Interviewer: The target is an HPt domain-containing protein from Bacteroidota, and the site is a mostly helical surface. Our binder is a nanobody.

Target: MESTYKHIDLTYVTEIADGNNDLIRELVTIFKSQVIEYRAEFYLHLNNENWESLGALAHKAKSSVAVMGIKILAADLKRLELLAREAKDISVYPEIVKSFDIITNEAVVELDDYVSKLD

Starting nanobody: QVQLVESGGGLVQAGGSLRLSCAASRSIRKILYAGWYRQAPGKQRELVADILSDDSTIYADSVKGRFTIARDNAKNTAYLQMNSLKPEDTAVYYCNALLLGDTAEYLWGQGTQVTVSS

In silico complex, binder last:
């Protein structure tokens, strides 16, 4: 059943879980843990001006948010990945990281709602 | 419990090759993410290479052209082929993976030592 959430789209997660709701719950739990870890690492890489690591993290985080169908954030992280690989437009990196921080917090609320309605 | 077991490390001369394996302890359906990280004494853990569910990859600049990451879902294993090894590649190598099977697991291995002598 399609959701009308602002950020998440669980079509892919439902597909790879192949009807197993416990697996969906576990993937959501993992995602919540990942975003906490990524958020801390994003700010660390920004503070240390470690652009190679920032880009590598954007690459990994892009995949995680894409699994949850957060398309706007996946696009922003792809942009950060490409920019950071070349150390271009450094002034926009904090804004993209802040967007990751805000949108993932909102997405987690939506994911909790979705999971609460699973059988 | 699913565990990740790294193997294939050891002592090798500069210019040599090693192949690291990161195997799940149980059969799984899919490796959604696999990454190899390394940590030399007194340094922070750094990404070496990863592979995502869509097969896209990243390599650290210091290893590009020398290292190759691969995944074999049928064998529940991710690999890191390391060629043209240098003394600065000396580190403990850790794998990190997101595994999908009867359960979903996000795990780190315990590490395998790679030592490259000059």
């Amino acid at each position: 059943m399609e959701s009308t959430y602002k950020h998440i789209d669980l079509t892919y997660v439902t597909e790879i879980a192949d009807g197993n709701n416990d697996l969906i719950r576990e993937l959501v739990t993992i995602f919540k843990s990942q975003v906490i870890e990524y958020r801390a690492e994003f700010y660390l890489h920004l503070n240390n001006e470690n652009w190679e690591s920032l880009g590598a993290l954007a690459h990994k985080a892009k995949s995680s948010v894409a699994v949850m169908g957060i398309k706007i954030l996946a696009a922003d992280l792809k942009r950060l990945e490409l920019l950071a690989r070349e150390a271009k437009d450094i002034s926009v990196y904090p804004e993209i990281v802040k967007s990751f921080d805000i949108i993932t917090n909102e997405a987690v609320v939506e994911l909790d709602d979705y999971v609460s309605k699973l059988d | 419990q699913v565990q990740l077991v790294e193997s294939g490390g050891g002592l090798v001369q500069a210019g040599g090759s090693l192949r690291l394996s990161c195997a799940a302890s149980r059969s799984i359906r899919k490796i959604l993410y696999a990454g190899w990280y390394r940590q030399a004494p007194g340094k922070q853990r750094e990404l070496v290479a990863d592979i995502l569910s869509d097969d896209s990859t990243i390599y650290a600049d210091s290893v590009k052209g020398r290292f190759t990451i691969a995944r074999d879902n049928a064998k529940n294993t991710a690999y890191l082929q390391m060629n043209s090894l240098k003394p600065e590649d000396t580190a403990v190598y850790y794998c990190n993976a997101l595994l999908l099977g009867d359960t979903a697991e996000y795990l780190w291995g315990q590490g395998t030592q790679v030592t490259v002598s000059s």

What does the site offer?

Designer: It has hydrophobic residues, including I16, L23, L27 and I30, and polar or charged ones, including E26, H59, K60 and K62. All structures and binding effects here are predicted rather than measured. Numbering runs sequentially along each chain, without an antibody scheme.

Interviewer: The first trial makes the binder swaps D50M and A104F. What happens?

Designer: In CDR2, D50 hydrogen-bonds to target H59. In CDR3, A104 rests against target E26 and L27, with its backbone bonding to E26. The variant ranks far lower and has no reliable binding pose. Methionine probably sacrifices the polar contact, and phenylalanine may be too bulky. The starting design remains the baseline, the best so far, on which each trial builds.

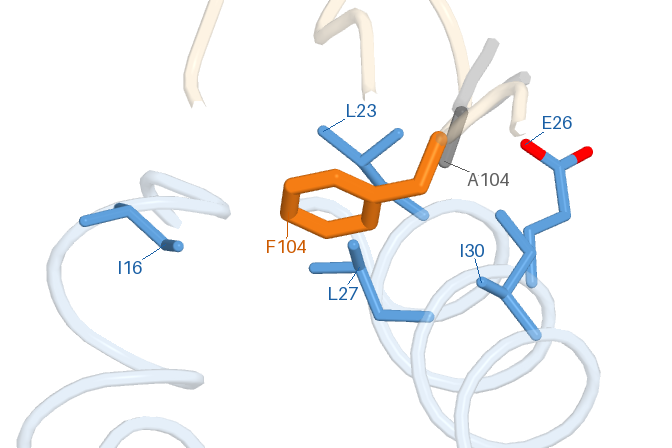
A104F is overlaid on the baseline pose, with the old side chain gray, the new one orange, and target residues including E26 and L27 blue. Dashes in these pictures mark polar contacts in a single prediction; only those that persist from model to model count as bonds in the text.

Interviewer: What about L100S with Y106D, both in CDR3?

Designer: L100 touches target I16 and L23, while Y106 lies against target I30 and Q34 and hydrogen-bonds to K60. The pair is expected to reduce affinity sharply. No dependable complex emerges, plausibly because small polar side chains leave the target's hydrophobic surface uncovered.

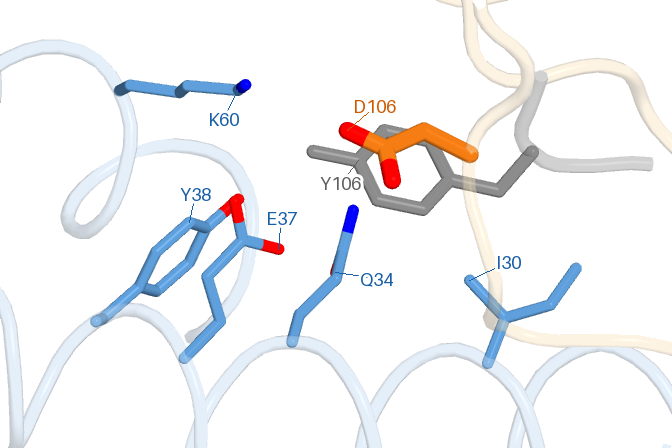
Y106D is overlaid on the baseline pose near target I30, Q34 and K60.

Interviewer: And L32V with Y33D, in CDR1?

Designer: L32 only grazes target Y12, I16 and L27, and Y33 leans on target K60. This is computed to be highly unfavorable, leaving the binder's placement uncertain. Aspartate's charge may be no substitute for a ring against the lysine, although L32V could also contribute.

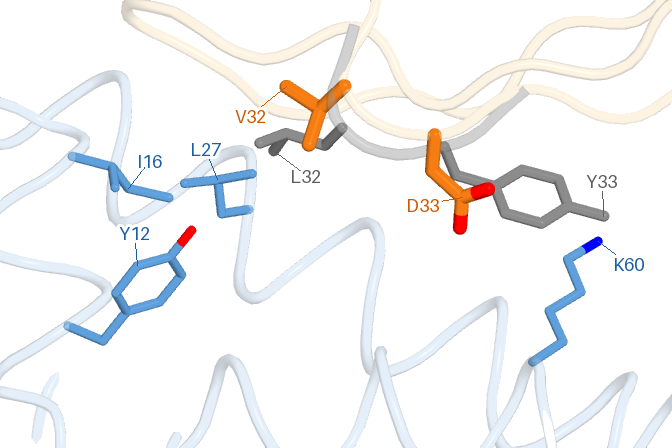
Y33D and L32V are overlaid on the baseline pose beside target Y12, I16, L27 and K60.

Interviewer: How do N96L and G101R fare in CDR3?

Designer: N96 hydrogen-bonds to target K60, and G101 just brushes target L23. The variant is predicted to bind far worse, with no trustworthy pose. Leucine's side chain cannot make that bond, and replacing glycine may strain the loop, so either could be responsible.

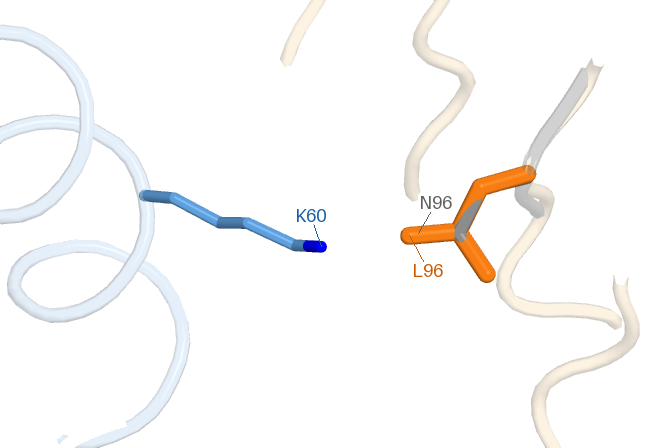
N96L is overlaid on the baseline pose next to target K60.

Interviewer: What does A104S do alone?

Designer: Alanine sits against target E26 and L27, and its backbone bonds to E26. Serine ranks far lower, and its contacts cannot be assigned reliably. Since only a hydroxyl is added, I infer a snug spot that tolerates little extra size or polarity.

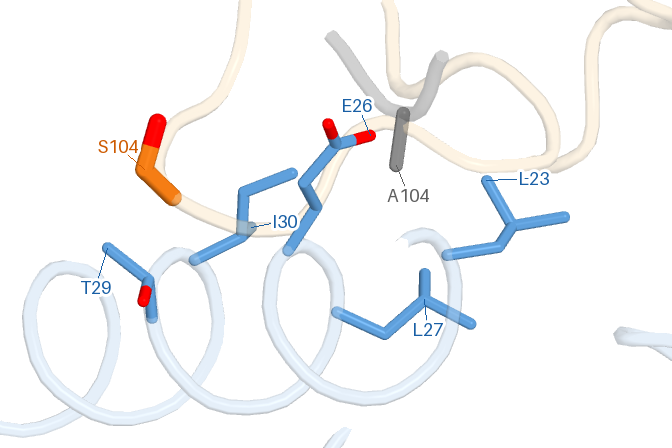
A104S is overlaid on the baseline pose among target L23, E26, L27 and I30.

Interviewer: What comes of R29F plus E105F?

Designer: R29, in CDR1, hydrogen-bonds to the backbone of target I16, while E105, in CDR3, scarcely reaches target I30. Together the swaps are computed to be very unfavorable, and no clear pose results. Losing arginine's bond is one possible cause, though both swaps also trade a charge for a large hydrophobic ring.

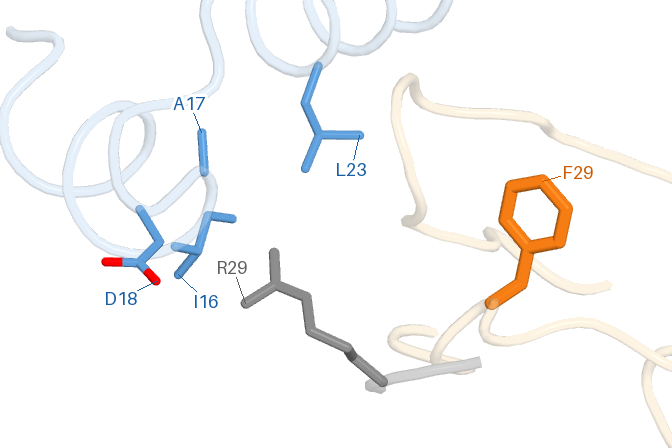
R29F is overlaid on the baseline pose near target I16, A17 and D18.

Interviewer: And I58L together with A104L?

Designer: I58, in CDR2, contacts target H59, and A104 meets target E26 and L27. Predicted binding is much worse, without a convincing arrangement. Outgrowing the space at binder position 104 would fit phenylalanine, serine and leucine alike, but I58L may share the blame.

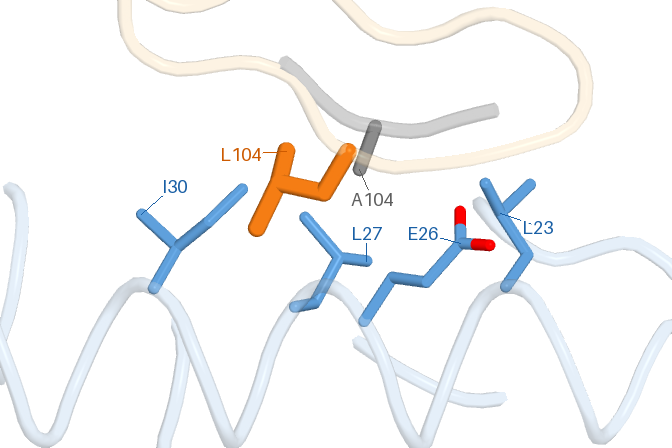
A104L is overlaid on the baseline pose against target L23, E26, L27 and I30.

Interviewer: How does D50T do by itself?

Designer: It replaces the aspartate bonded to target H59, and it is expected to reduce affinity greatly. The binder can no longer be placed with confidence. Threonine can form hydrogen bonds too, so aspartate's charge or reach probably matters.

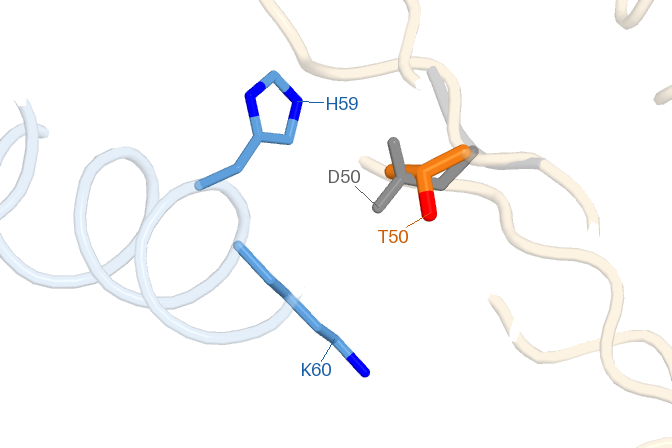
D50T is overlaid on the baseline pose beside target H59 and K60.

Interviewer: What about S56R, in CDR2?

Designer: S56 makes only glancing contact with target H59. Arginine ranks far lower and yields no credible pose. Target K62 and K78 lie nearby, so a long positive side chain may be repelled or crowded. The starting design is still the baseline.

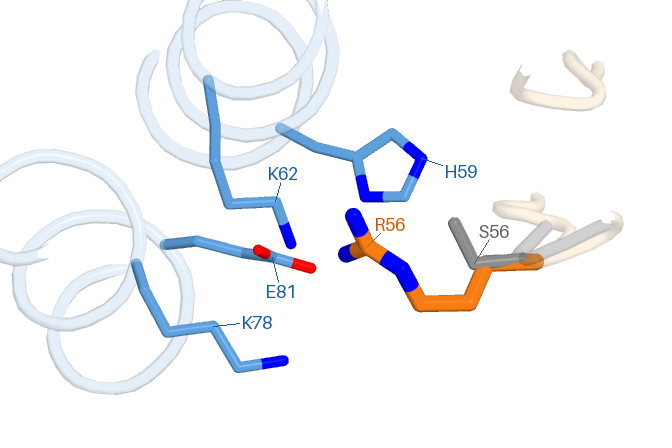
S56R is overlaid on the baseline pose near target H59, K62, K78 and E81.

Interviewer: What happens with Y59S and L100V?

Designer: Binder Y59, in CDR2, has no consistent target contact, and L100 touches target I16 and L23. The pair ranks higher and becomes the baseline. S59 has no consistent contact either, and V100 rests on L23. These contacts don't explain the gain, and neither swap can be credited alone.

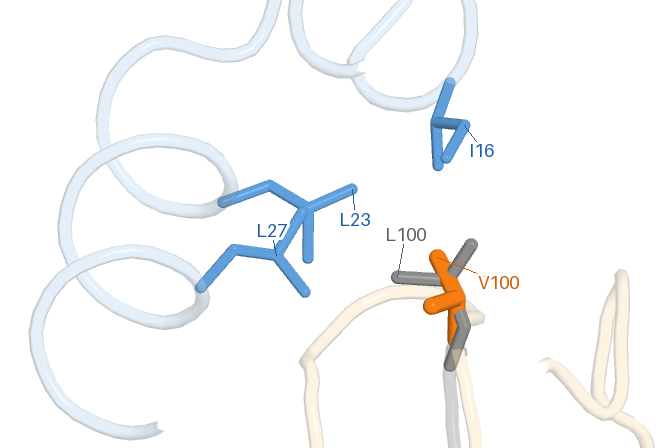
L100V is shown with target I16, L23 and L27.

Interviewer: And S56D on that baseline?

Designer: The serine only skims target H59. Aspartate is expected to enhance affinity greatly, and it is carried forward. D56 presses against H59 and forms a salt bridge with target K62, while binder Y106 gains packing against target K60. Complementing the local positive charge apparently outweighs having target E81 close by, which also fits the arginine result.

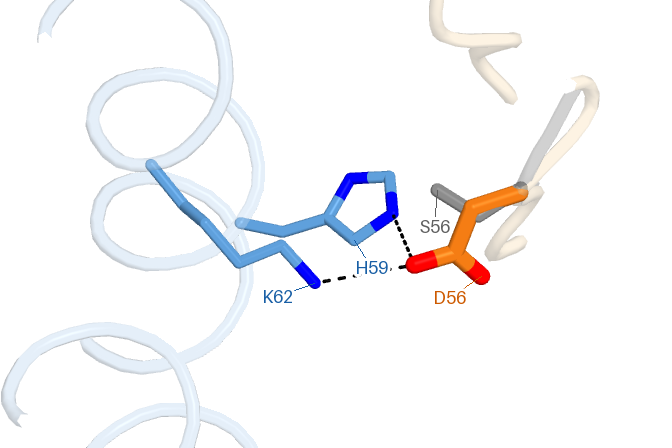
S56D is shown beside target H59 and K62.

Interviewer: How about I58H with D102V?

Designer: I58 now touches target A56 and H59, and D102, in CDR3, brushes target N20 and L23. The variant ranks about level, so the baseline stays. H58 keeps those contacts, touches target E81, and hydrogen-bonds to E81 and R85. V102 remains peripheral, and binder Y106 loses its packing on target K60. The new bonds may merely repay that loss and the cost of shedding water.

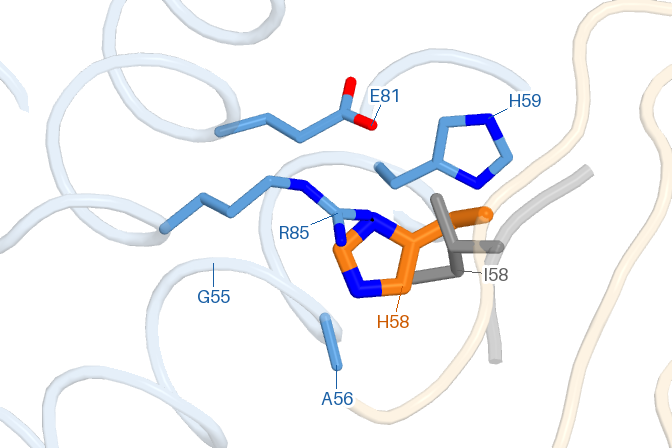
I58H is shown among target A56, H59, E81 and R85.

Interviewer: What do R29Y and Y106F do?

Designer: R29 bonds to the backbone of target I16. Y106 lies against target I30, Q34 and K60 and hydrogen-bonds to that lysine. This variant is predicted to bind far worse. Y29 finds no lasting partner, F106 retains only I30 and Q34, and the binder's framework residue L47 loses contact with target A56. The missing hydrogen bonds are a likely cause.

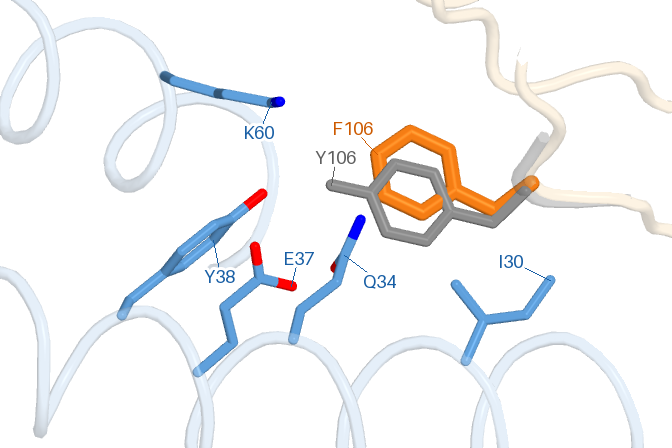
Y106F is shown with target I30, Q34 and K60.

Interviewer: And D56S with T103S?

Designer: D56 contacts target H59 and pairs with K62, while T103, in CDR3, now only grazes target L23 and E26. The combination is computed to be unfavorable. S56 loses the salt bridge and hardly meets H59, whereas S103 sits much as threonine does. That points to the lost aspartate, in line with the earlier single swap.

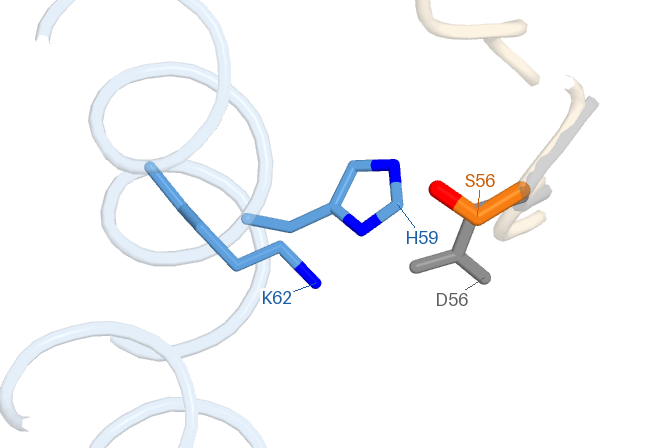
D56S is shown next to target H59 and K62.

Interviewer: Where do I58P and T103N land?

Designer: I58 rests on target A56 and H59, and T103 lightly touches target L23 and E26. The pair ranks far lower, with no reliable pose. Proline removes a backbone hydrogen-bond donor and may distort the strand, though the asparagine's effect isn't separated.

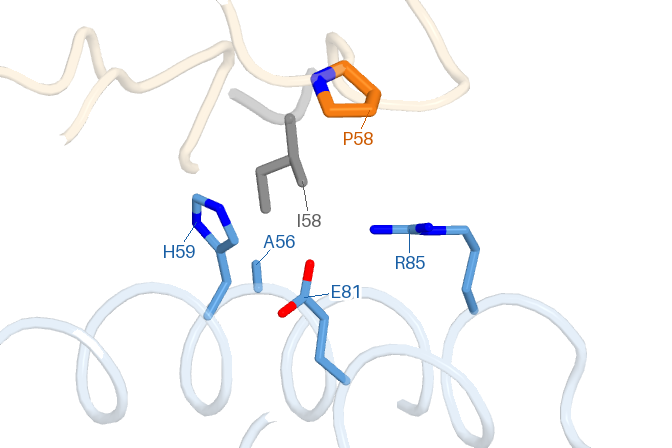
I58P is overlaid on the baseline pose near target A56, H59, E81 and R85.

Interviewer: What about Y106L alone?

Designer: The tyrosine spans target I30, Q34 and K60, hydrogen-bonding to K60. Leucine is expected to reduce affinity. It keeps only I30, and binder L47 again loses target A56. Hydrophobic character alone seems unable to replace the ring's reach and its hydroxyl.

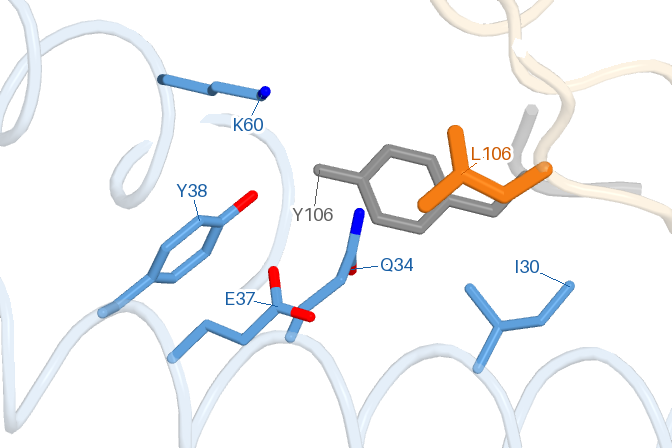
Y106L is shown beside target I30, Q34 and K60.

Interviewer: How do Y33L and T57V fare?

Designer: Y33 leans on target K60, and T57, in CDR2, scarcely meets target H59. The swaps are computed to be strongly unfavorable, and the new contacts are uncertain. A need for the aromatic ring would fit both Y33L and Y33D, but neither is tested alone.

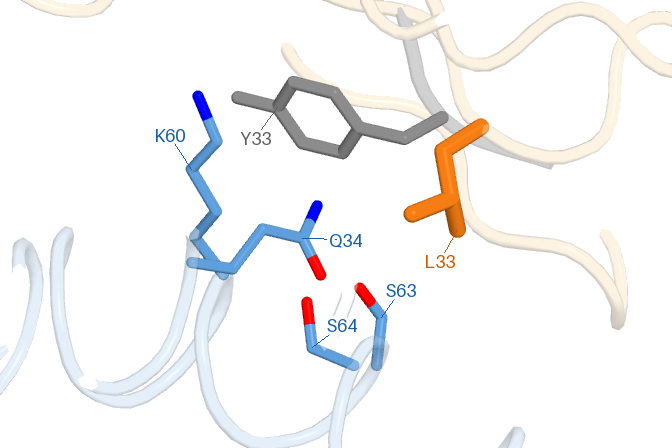
Y33L is shown with target Q34, K60, S63 and S64.

Interviewer: And E105K with Y106F?

Designer: E105 brushes target I30, while Y106 touches target I30 and Q34 and both packs against and bonds to K60. This pair ranks lower. K105 stays marginal, F106 keeps only Q34, and binder L47 parts from target A56. The missing hydroxyl probably matters, and the steeper fall when Y106F accompanies R29Y suggests that R29 contributes too.

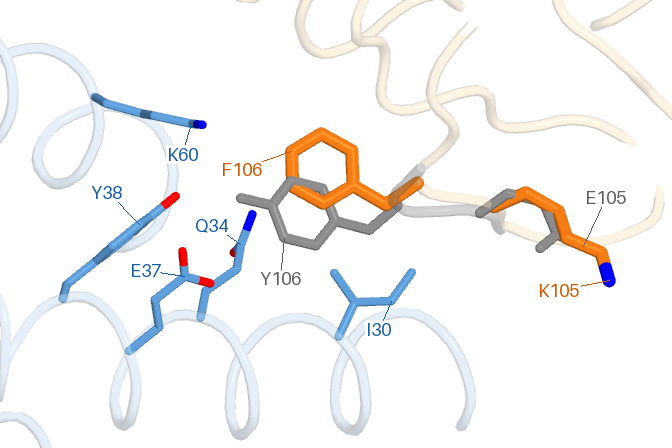
Y106F and E105K are shown near target I30, Q34 and K60.

Interviewer: What happens with K30I and S53D?

Designer: K30, in CDR1, grazes target Y12 and I16, and S53, in CDR2, just reaches Y12. The variant is predicted to bind better and becomes the baseline. D53 hydrogen-bonds to Y12, while binder I30 has no persistent target contact. The new bond is a plausible reason, though K30I could help indirectly.

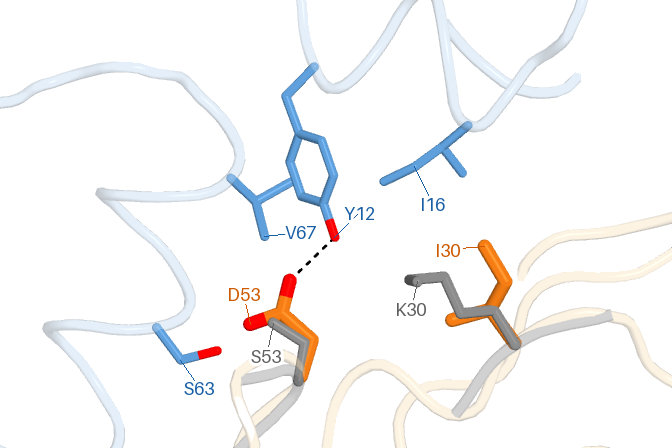
S53D and K30I are shown with target Y12, I16, S63 and V67.

Interviewer: Which design is best overall?

Designer: The one carrying K30I, S53D, S56D, Y59S and L100V: QVQLVESGGGLVQAGGSLRLSCAASRSIRIILYAGWYRQAPGKQRELVADILDDDDTISADSVKGRFTIARDNAKNTAYLQMNSLKPEDTAVYYCNALLVGDTAEYLWGQGTQVTVSS

It ranks far higher than the start, and its interface is predicted with confidence. In this model, D56 hydrogen-bonds to target H59 and forms salt bridges with K62 and K78, while binder L32 and V100 both rest against target I16.

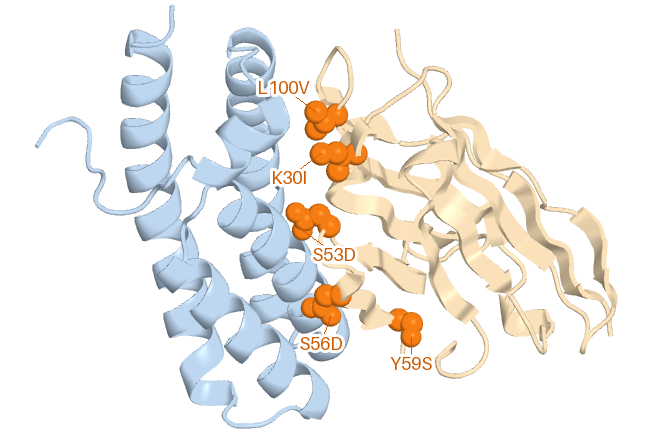
The final complex shows the target in pale blue and the binder in pale orange, with side chains that differ from the start as orange spheres.

Interviewer: So what does this target want from a binder?

Designer: The predictions favor an acidic CDR2. Single swaps support D50 facing target H59, and D56 facing target K62 and K78. D53 against target Y12 is also favored, though only as part of a pair.

Around target K60, they favor the binder's Y33 for packing, N96 for a hydrogen bond, and Y106 for both, with the firmest evidence for Y106. Over the target's hydrophobic patch, they favor nonpolar CDR3 side chains: a tiny alanine at 104 and, more tentatively, valine at 100. R29 appears worth keeping for its bond to the target backbone. Binder L52 and L98 also line the interface, but no swap tests them.

They argue against arginine at binder position 56, threonine at 50, anything larger than alanine at 104, replacing the tyrosine at 106, and probably proline at 58. Extra hydrogen bonds do not guarantee a higher rank, and the largest predicted gain comes from placing a negative charge beside the target's lysines at a position that starts out hardly in contact.